The target was the phage gp6-like head-tail connector protein from Paracoccus.

Target sequence: MSWVLVTPPAGQLIELNEAKQQCRVDGDDENPVLQRAIDAAMSWLDGYRGVLGRCILTQSWRRTIHGGAGTVRFPFPDVSSISAEFADEAGGDATYVVRDTDRIEFRSVQGRPVNVTITAGFGNVSDVPPAIKQAALMLVDFYYNNRGGVSDGRGVPPEVDAMISPFRVWRV

Starting minibinder sequence: SERLPVEIQGRPVTVRFDDEDNEFVITLGGSILFLNARPSPERMRAIVRFWLRALFGAVTDEEVDALLELARRALEAHRARQ

Folding the sequences together gives this model.
């Protein structure tokens, strides 16, 4: 079972005006194109399935645990809140204890499925490491300049990989 | 040496074993590697080398071996508590 995004970030890491400055765009005519480039950059980078493999802005992810599992490890650092609710029609809160700062241990679930929801992220925009924000801006510029689907055959600029590497969560 | 490093190239390292997913959870500074424990030792070595190269650009065999030894000890410590 994998984690699913259930509450996206409330705001944006990259605002349109910042994207315009990065891409050297004047005026508002290209706002939809720039927003799509922002969305592509964040989709590539953020969350469980992104290359960074962690939450940038605070957001919530859910995993359904079946069949009497004893523990569930957090897939991200920077977890700020957790909930566990039975996923069957009877519902209700499942009882758990947080262990070792990186997992929960269920008390008595008696084979009932449990929806575990975690909230994680660096926080708001000012809490995000500057290297991650700069990498996101470089990705916006990359996607903006390649909006017709044409690639130079290399893909994402290697500087992006170097900037995010110290923060990546690798799942192999 | 008798003591394994708590840092690699100046960044702190931690290793824990997660029994539920049969994985090592390895932190190095701000980066995390979830490394499954089922692959062969040579495959695990290749994965660790790749990861350390991605972080630092260059890595020595001694650094790779030190991290693998920390992982082995974390697994042994986990099994001793069972």
């Amino acid at each position: 079972m994998s984690w699913v995004l259930v509450t996206p970030p409330a705001g944006q890491l990259i605002e349109l005006n910042e994207a315009k400055q990065q891409c050297r765009v004047d005026g508002d005519d290209e706002n939809p194109v720039l927003q799509r480039a922002i969305d592509a950059a964040m989709s590539w980078l953020d969350g469980y399935r992104g290359v960074l493999g962690r939450c940038i802005l605070t957001q919530s992810w859910r995993r359904t645990i079946h069949g009497g599992a004893g523990t569930v490890r957090f897939p991200f650092p920077d977890v700020s809140s957790i909930s566990a609710e039975f996923a069957d029609e009877a519902g209700g809160d499942a009882t758990y204890v947080v262990r070792d700062t990186d997992r929960i241990e269920f008390r008595s679930v008696q084979g009932r499925p449990v929806n575990v929801t975690i909230t994680a992220g660096f926080g708001n925009v000012s809490d995000v490491p500057p290297a991650i924000k700069q990498a996101a801006l470089m990705l916006v510029d990359f996607y903006y300049n390649n909006r017709g689907g044409v690639s130079d055959g290399r893909g994402v600029p290697p500087e992006v990989d170097a900037m995010i590497s110290p923060f990546r969560v690798w799942r192999v | 040496s008798e003591r394994l490093p708590v840092e690699i190239q100046g960044r702190p390292v931690t290793v824990r074993f997660d029994d539920e997913d049969n994985e090592f959870v390895i932190t190095l500074g701000g980066s995390i590697l979830f490394l499954n424990a089922r692959p062969s030792p040579e495959r695990m070595r290749a994965i660790v080398r790749f990861w350390l190269r991605a972080l630092f650009g260059a890595v020595t065999d001694e650094e790779v071996d030190a991290l693998l030894e920390l992982a082995r000890r974390a697994l042994e410590a986990h099994r001793a508590r069972q």

Nothing here was measured; all structures and effects on binding are computed predictions.

## Variant 1: Asp21

The first edit changed binder aspartate 21 to tryptophan, replacing a loop residue that formed a salt bridge with target Arg73. The variant's affinity was estimated to be close to that of the starting design, which remained the working design. Trp21 lay against target Thr71 and Arg73, so added surface contact may have offset the lost charge pair.

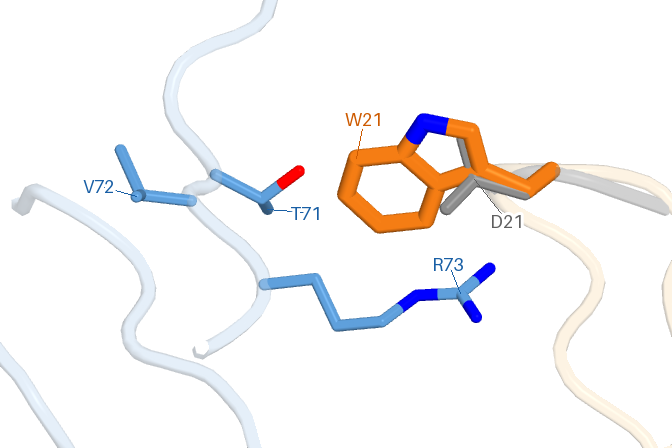
Aspartate 21 to tryptophan, with the old side chain in gray, the new one in orange, and target Thr71, Val72 and Arg73 in blue. Here and below, any dashes link polar atoms that lie close in one sampled model; a bond that most other predictions lack is treated as absent in the text.

## Variant 2: Phe34

Phenylalanine 34 to histidine altered the binder's fourth strand. Phe34 had touched target Arg73, Val169 and Arg171, while its backbone paired with Trp170 and Val172. Predicted binding improved, and the edit was kept. His34 preserved the pairing and hydrogen-bonded to both arginines, suggesting that a polar ring suited these charged neighbours better than a hydrophobic one.

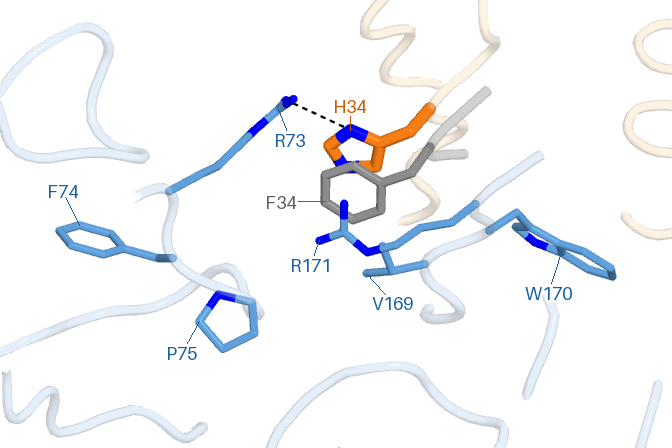
Phenylalanine 34 to histidine, with target Arg73, Val169, Trp170 and Arg171.

## Variant 3: Ile32 and Ala54

Isoleucine 32 to valine, in the fourth strand, came with alanine 54 to methionine, in the first helix. Ile32 had contacted target Pro77 and Val169 and made backbone hydrogen bonds with Arg168 and Trp170; Ala54 had rested on target Trp170. The computed result was a large loss of binding, and the working design stood. No reliable bound arrangement emerged. A smaller strand residue or a crowded helix could have been responsible, but the edits were not separated.

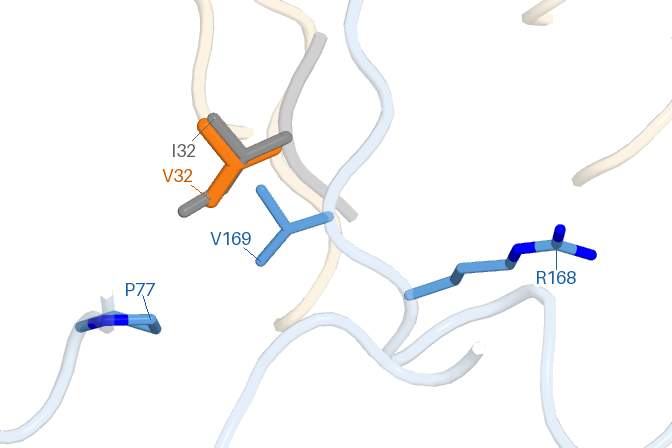
Isoleucine 32 to valine, with target Pro77, Arg168 and Val169.

## Variant 4: Arg16

Arginine 16 to valine replaced a second-strand residue that touched target Asp100 and formed a salt bridge with Asp102, but sat near the like charges of target Arg73 and Arg103. The variant was expected to bind less tightly than the working design and was dropped. Val16 touched only target Arg73. Binder Asp18, Glu20 and Asp21 each lost a salt bridge, although Asp21 found another with target Arg63. The disrupted charge network probably outweighed any relief from repulsion.

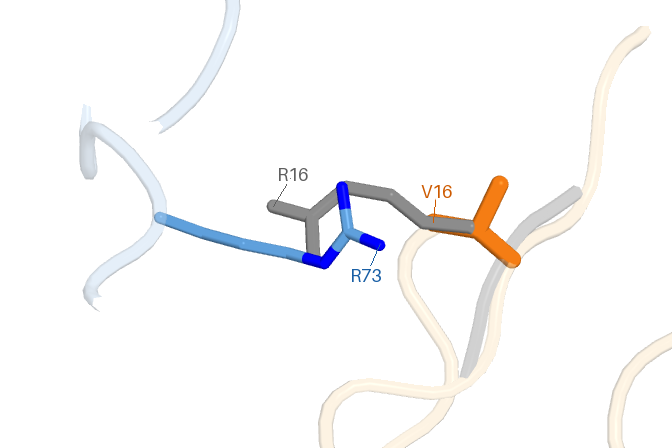
Arginine 16 to valine, with target Arg73.

## Variant 5: Ala54

Alanine 54 to tyrosine enlarged the helix residue resting on target Trp170. Affinity was estimated to be lower than that of the working design, so alanine stayed. Tyr54 reached target Asp161 and Ser165 as well as Trp170, hydrogen-bonding to the aspartate, while binder Ser31 lost a hydrogen bond to Trp170. The bulky ring may have disturbed the local fit despite its extra contacts.

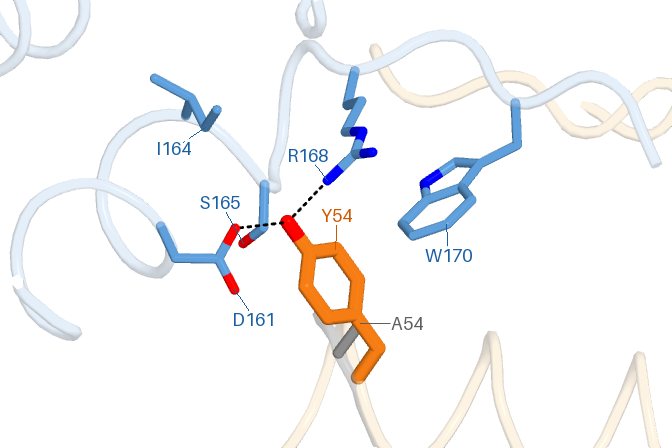
Alanine 54 to tyrosine, with target Asp161, Ser165 and Trp170.

## Variant 6: His34

Histidine 34 to glutamate put a negative charge where the binder's ring had hydrogen-bonded to target Arg73 and Arg171. Predicted binding was sharply reduced, and histidine was retained. Glu34 formed salt bridges with both arginines and kept the backbone pairing, so the contacts did not explain the loss. One possibility was that stripping water from the carboxylate cost more than the bridges repaid.

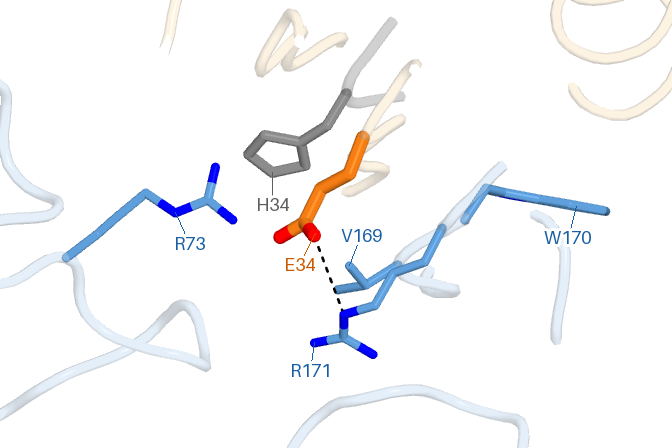
Histidine 34 to glutamate, with target Arg73, Trp170 and Arg171.

## Variant 7: Ile32 and Leu33

Isoleucine 32 to tryptophan and leucine 33 to valine changed adjacent fourth-strand residues. The first had touched target Pro77 and Val169, the second Trp170 and Val172. Modelled binding showed a large loss relative to the working design, and both edits were discarded. The binder could not be placed with confidence. Neighbouring strand side chains point in opposite directions, so the fit on either face could have suffered.

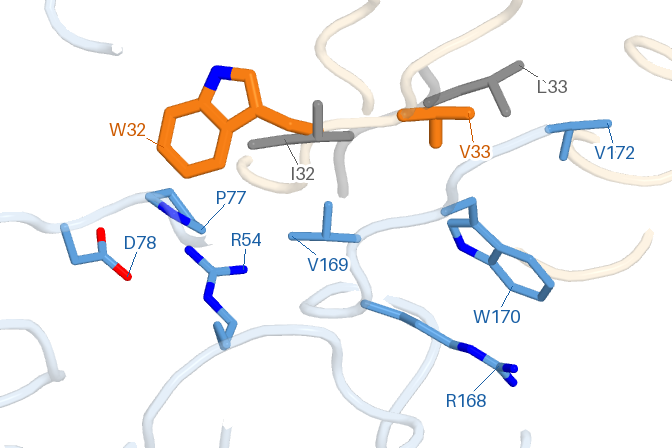
Isoleucine 32 to tryptophan and leucine 33 to valine, overlaid on the earlier pose with target Pro77, Val169, Trp170 and Val172.

## Variant 8: Ser31 and Trp51

Serine 31 to alanine accompanied tryptophan 51 to phenylalanine. Ser31, in the fourth strand, had paired with target Pro166 and hydrogen-bonded to Trp170 and the Arg168 backbone; Trp51, in the first helix, had leaned on target Trp170. The variant was expected to bind more tightly and became the working design. Ala31 kept only the Pro166 interactions, and Phe51 still met target Trp170. Smaller side chains may have fitted more comfortably, though neither edit could be credited alone.

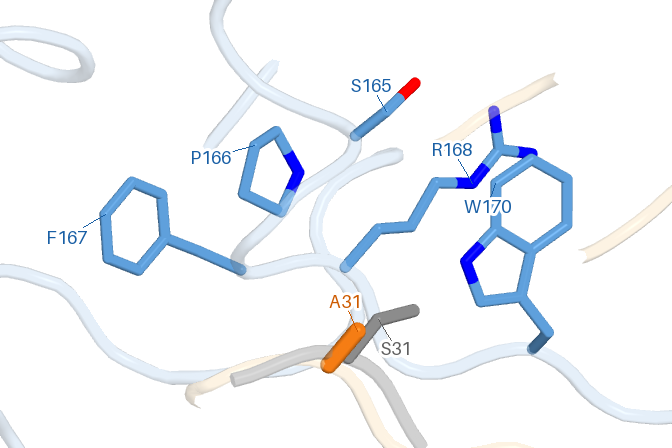
Serine 31 to alanine, with target Pro166, Arg168 and Trp170.

## Variant 9: Ile32

Isoleucine 32 to asparagine made the strand residue facing target Pro77 and Val169 polar. Affinity was estimated to be far below that of the working design, and the edit was rejected. The model gave no dependable complex. As this edit stood alone, it suggested that the nonpolar patch needed a hydrophobic partner, which an amide could not supply.

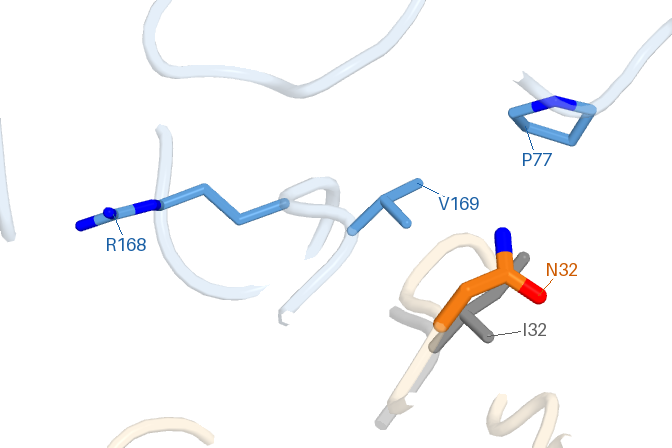
Isoleucine 32 to asparagine, with target Pro77, Arg168 and Val169.

## Variant 10: Gly30

Glycine 30 to leucine added a side chain to a binder loop residue whose backbone hydrogen-bonded to target Arg54. Predicted binding improved, and the edit was carried forward. Leu30 kept that bond and reached target Phe167, probably helping by burying nonpolar surface that glycine had left uncovered.

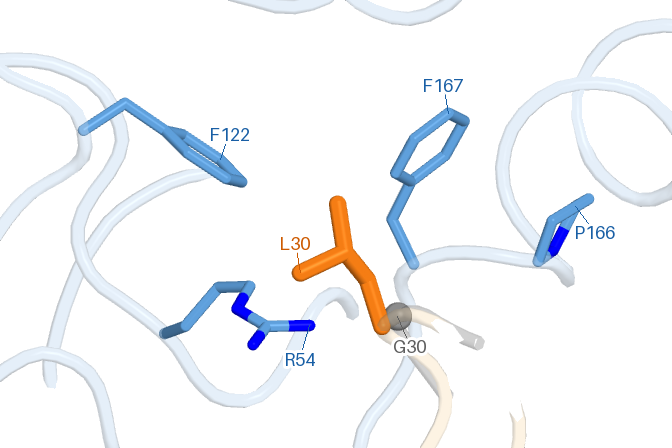
Glycine 30 to leucine, with target Arg54, Phe122 and Phe167.

## Variant 11: Thr27 and Leu28

Threonine 27 to glutamate and leucine 28 to asparagine changed third-strand residues that had no persistent contact with the target. The computed result was a gain in binding, and both edits entered the working design. Glu27 still lacked a regular partner, and Asn28 only grazed target Pro166, so the contacts left the gain unexplained.

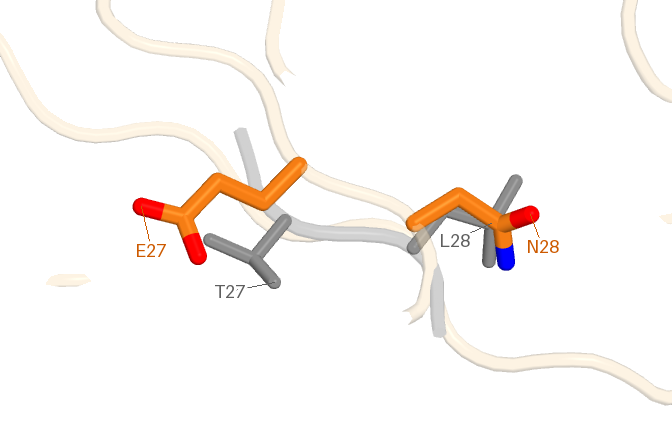
Threonine 27 to glutamate and leucine 28 to asparagine, with no target residue near enough to draw.

## Variant 12: Glu20 and Leu30

Glutamate 20 to aspartate and leucine 30 to proline were both loop edits. In the working design, Glu20 formed salt bridges with target Arg99 and Arg103, and Leu30 contacted target Arg54, Phe122 and Phe167. The variant was expected to bind about equally well and was not adopted. Asp20 kept both bridges but approached target Glu105, a like charge; Pro30 held target Arg54 and Phe167 but lost Phe122. The surviving contacts apparently sufficed.

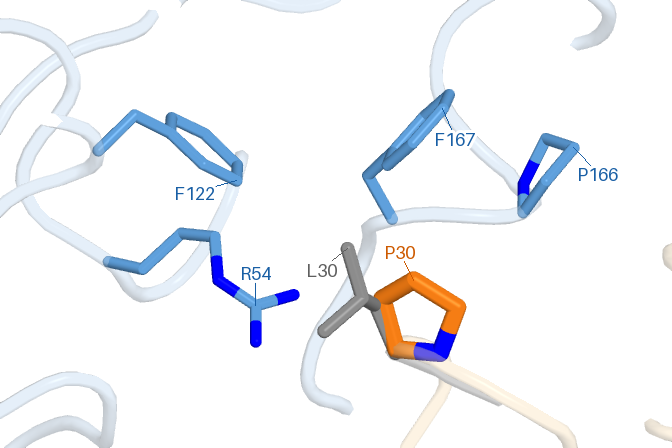
Leucine 30 to proline, with target Arg54, Phe122 and Phe167.

## Variant 13: Ser1 and Asp18

Serine 1 to glutamate came with aspartate 18 to tyrosine. The binder's terminal Ser1 had brushed target Asp100, and Asp18, in the second strand, had formed salt bridges with target Arg73 and Arg103. Affinity was estimated to be lower, so the working design was unchanged. Glu1 made a backbone hydrogen bond to target Asp100, and Tyr18 lay against target Asp100 and Arg103. Losing the Asp18 bridges, along with that from binder Arg16 to target Asp102, was a plausible cause.

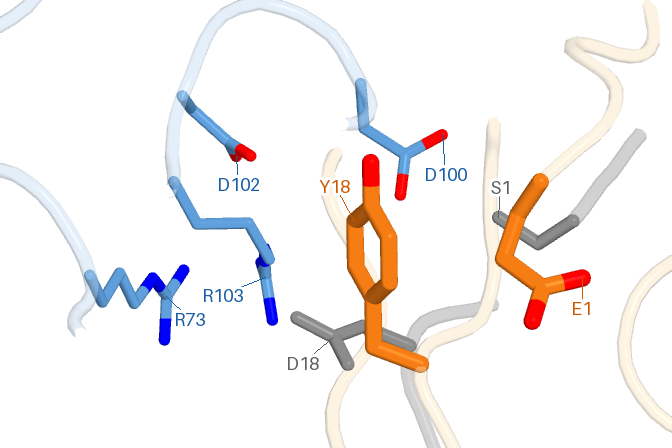
Serine 1 to glutamate and aspartate 18 to tyrosine, with target Arg73, Asp100, Asp102 and Arg103.

## Variant 14: Leu30

Leucine 30 to tyrosine placed a ring at the loop position touching target Arg54, Phe122 and Phe167. Predicted binding was essentially unchanged, and leucine stayed. Tyr30 kept these partners and made more contact with Arg54, but binder Leu33 and Leu55 lost touch with target Val172 and Ser165, respectively. The changes may have cancelled out.

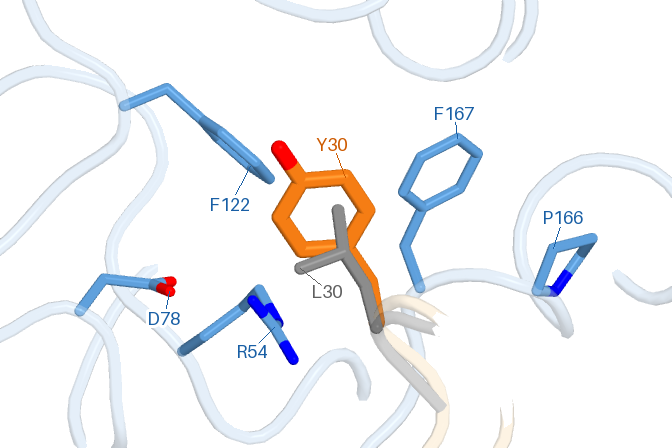
Leucine 30 to tyrosine, with target Arg54, Phe122 and Phe167.

## Variant 15: Ser1 and Asp18

Serine 1 to threonine and aspartate 18 to glutamine replaced the terminal residue near target Asp100 and the acid bridging target Arg73 and Arg103. Modelled binding showed a large loss relative to the working design, and neither edit was kept. Thr1 still only skimmed target Asp100, while Gln18 touched target Arg103 without a salt bridge. Binder Glu20, Leu33 and Phe50 also lost contacts, suggesting a wider loosening.

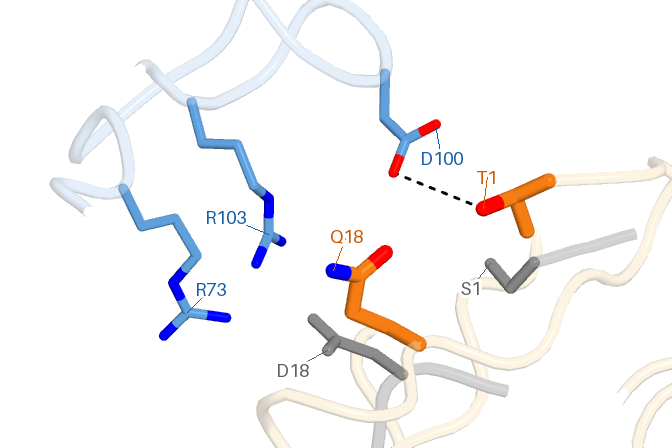
Serine 1 to threonine and aspartate 18 to glutamine, with target Arg73, Asp100 and Arg103.

## Variant 16: Asp18

Aspartate 18 to glutamine was then made alone, at the strand position paired with target Arg73 and Arg103. The variant was expected to bind far less tightly than the working design and was set aside. Gln18 hydrogen-bonded to target Arg103, but both salt bridges vanished, as did that between binder Glu20 and target Arg99. This edit was thus sufficient for a large predicted loss, probably because the arginines needed a negative charge here.

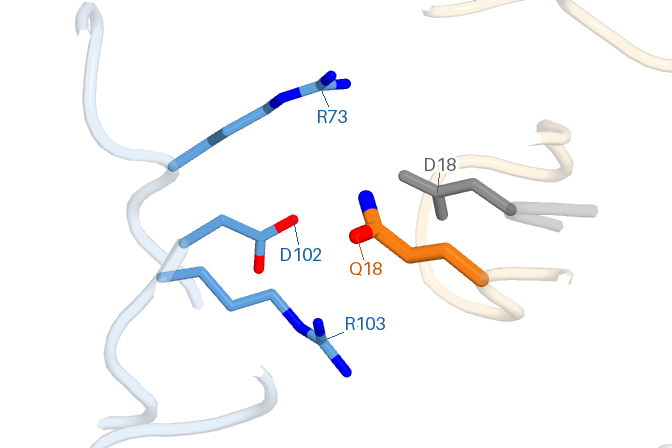
Aspartate 18 to glutamine, with target Arg73, Asp102 and Arg103.

## Variant 17: Glu20 and Ala31

Glutamate 20 to threonine was combined with alanine 31 to glycine. The loop glutamate had bridged target Arg99 and Arg103, and the strand alanine had paired with target Pro166. Affinity was estimated to be far lower than that of the working design, which was retained. No trustworthy placement was found. Lost charge, a more flexible strand, or both could have been responsible.

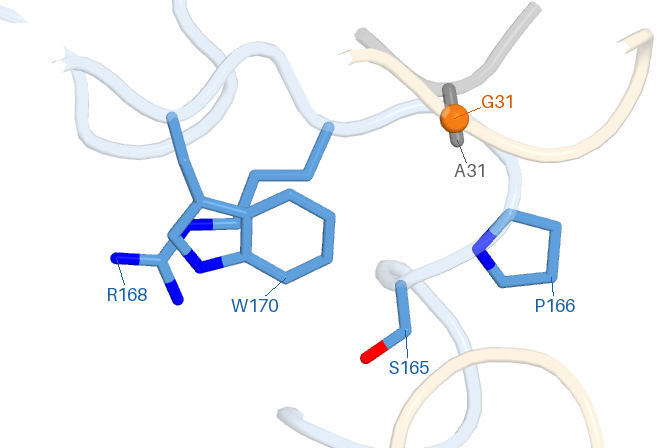
Alanine 31 to glycine, overlaid on the earlier pose with target Ser165, Pro166, Arg168 and Trp170.

## What the predictions favored

The best design was variant 11, predicted to bind far better than the start, with a confidently modelled interface. Its accumulated edits gave it Glu27, Asn28, Leu30, Ala31, His34 and Phe51.

Final sequence: SERLPVEIQGRPVTVRFDDEDNEFVIENGLAILHLNARPSPERMRAIVRFFLRALFGAVTDEEVDALLELARRALEAHRARQ

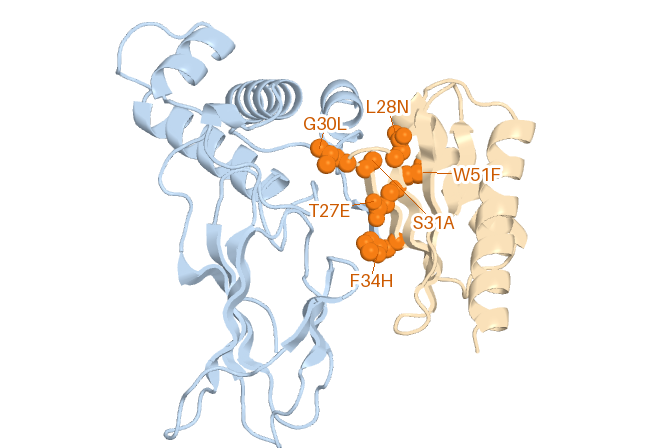
The final complex, with the target in pale blue, the binder in pale orange, and side chains that differ from the start as orange spheres.

The predictions favored a binder strand, residues 31 to 36, paired with the target backbone from Pro166 to Val172. It worked best with alanine at 31, isoleucine at 32 against target Pro77 and Val169, leucine at 33 against target Trp170 and Val172, and a polar histidine ring at 34. At binder position 30, a side chain reaching target Phe167 was preferred, with some freedom of shape. Binder Phe50, Phe51 and a small Ala54 surrounded target Trp170.

The target's Arg73, Arg99 and Arg103 favored acidic binder residues, most clearly Asp18, supported by Glu20 and Glu23, while Asp21 was replaceable. Binder Arg16 supplied the opposite charge for target Asp102. The predictions argued against removing the charges at binder positions 16 and 18, or placing a polar residue at 32, a bulky one at 54 or glutamate at 34, even where new contacts appeared.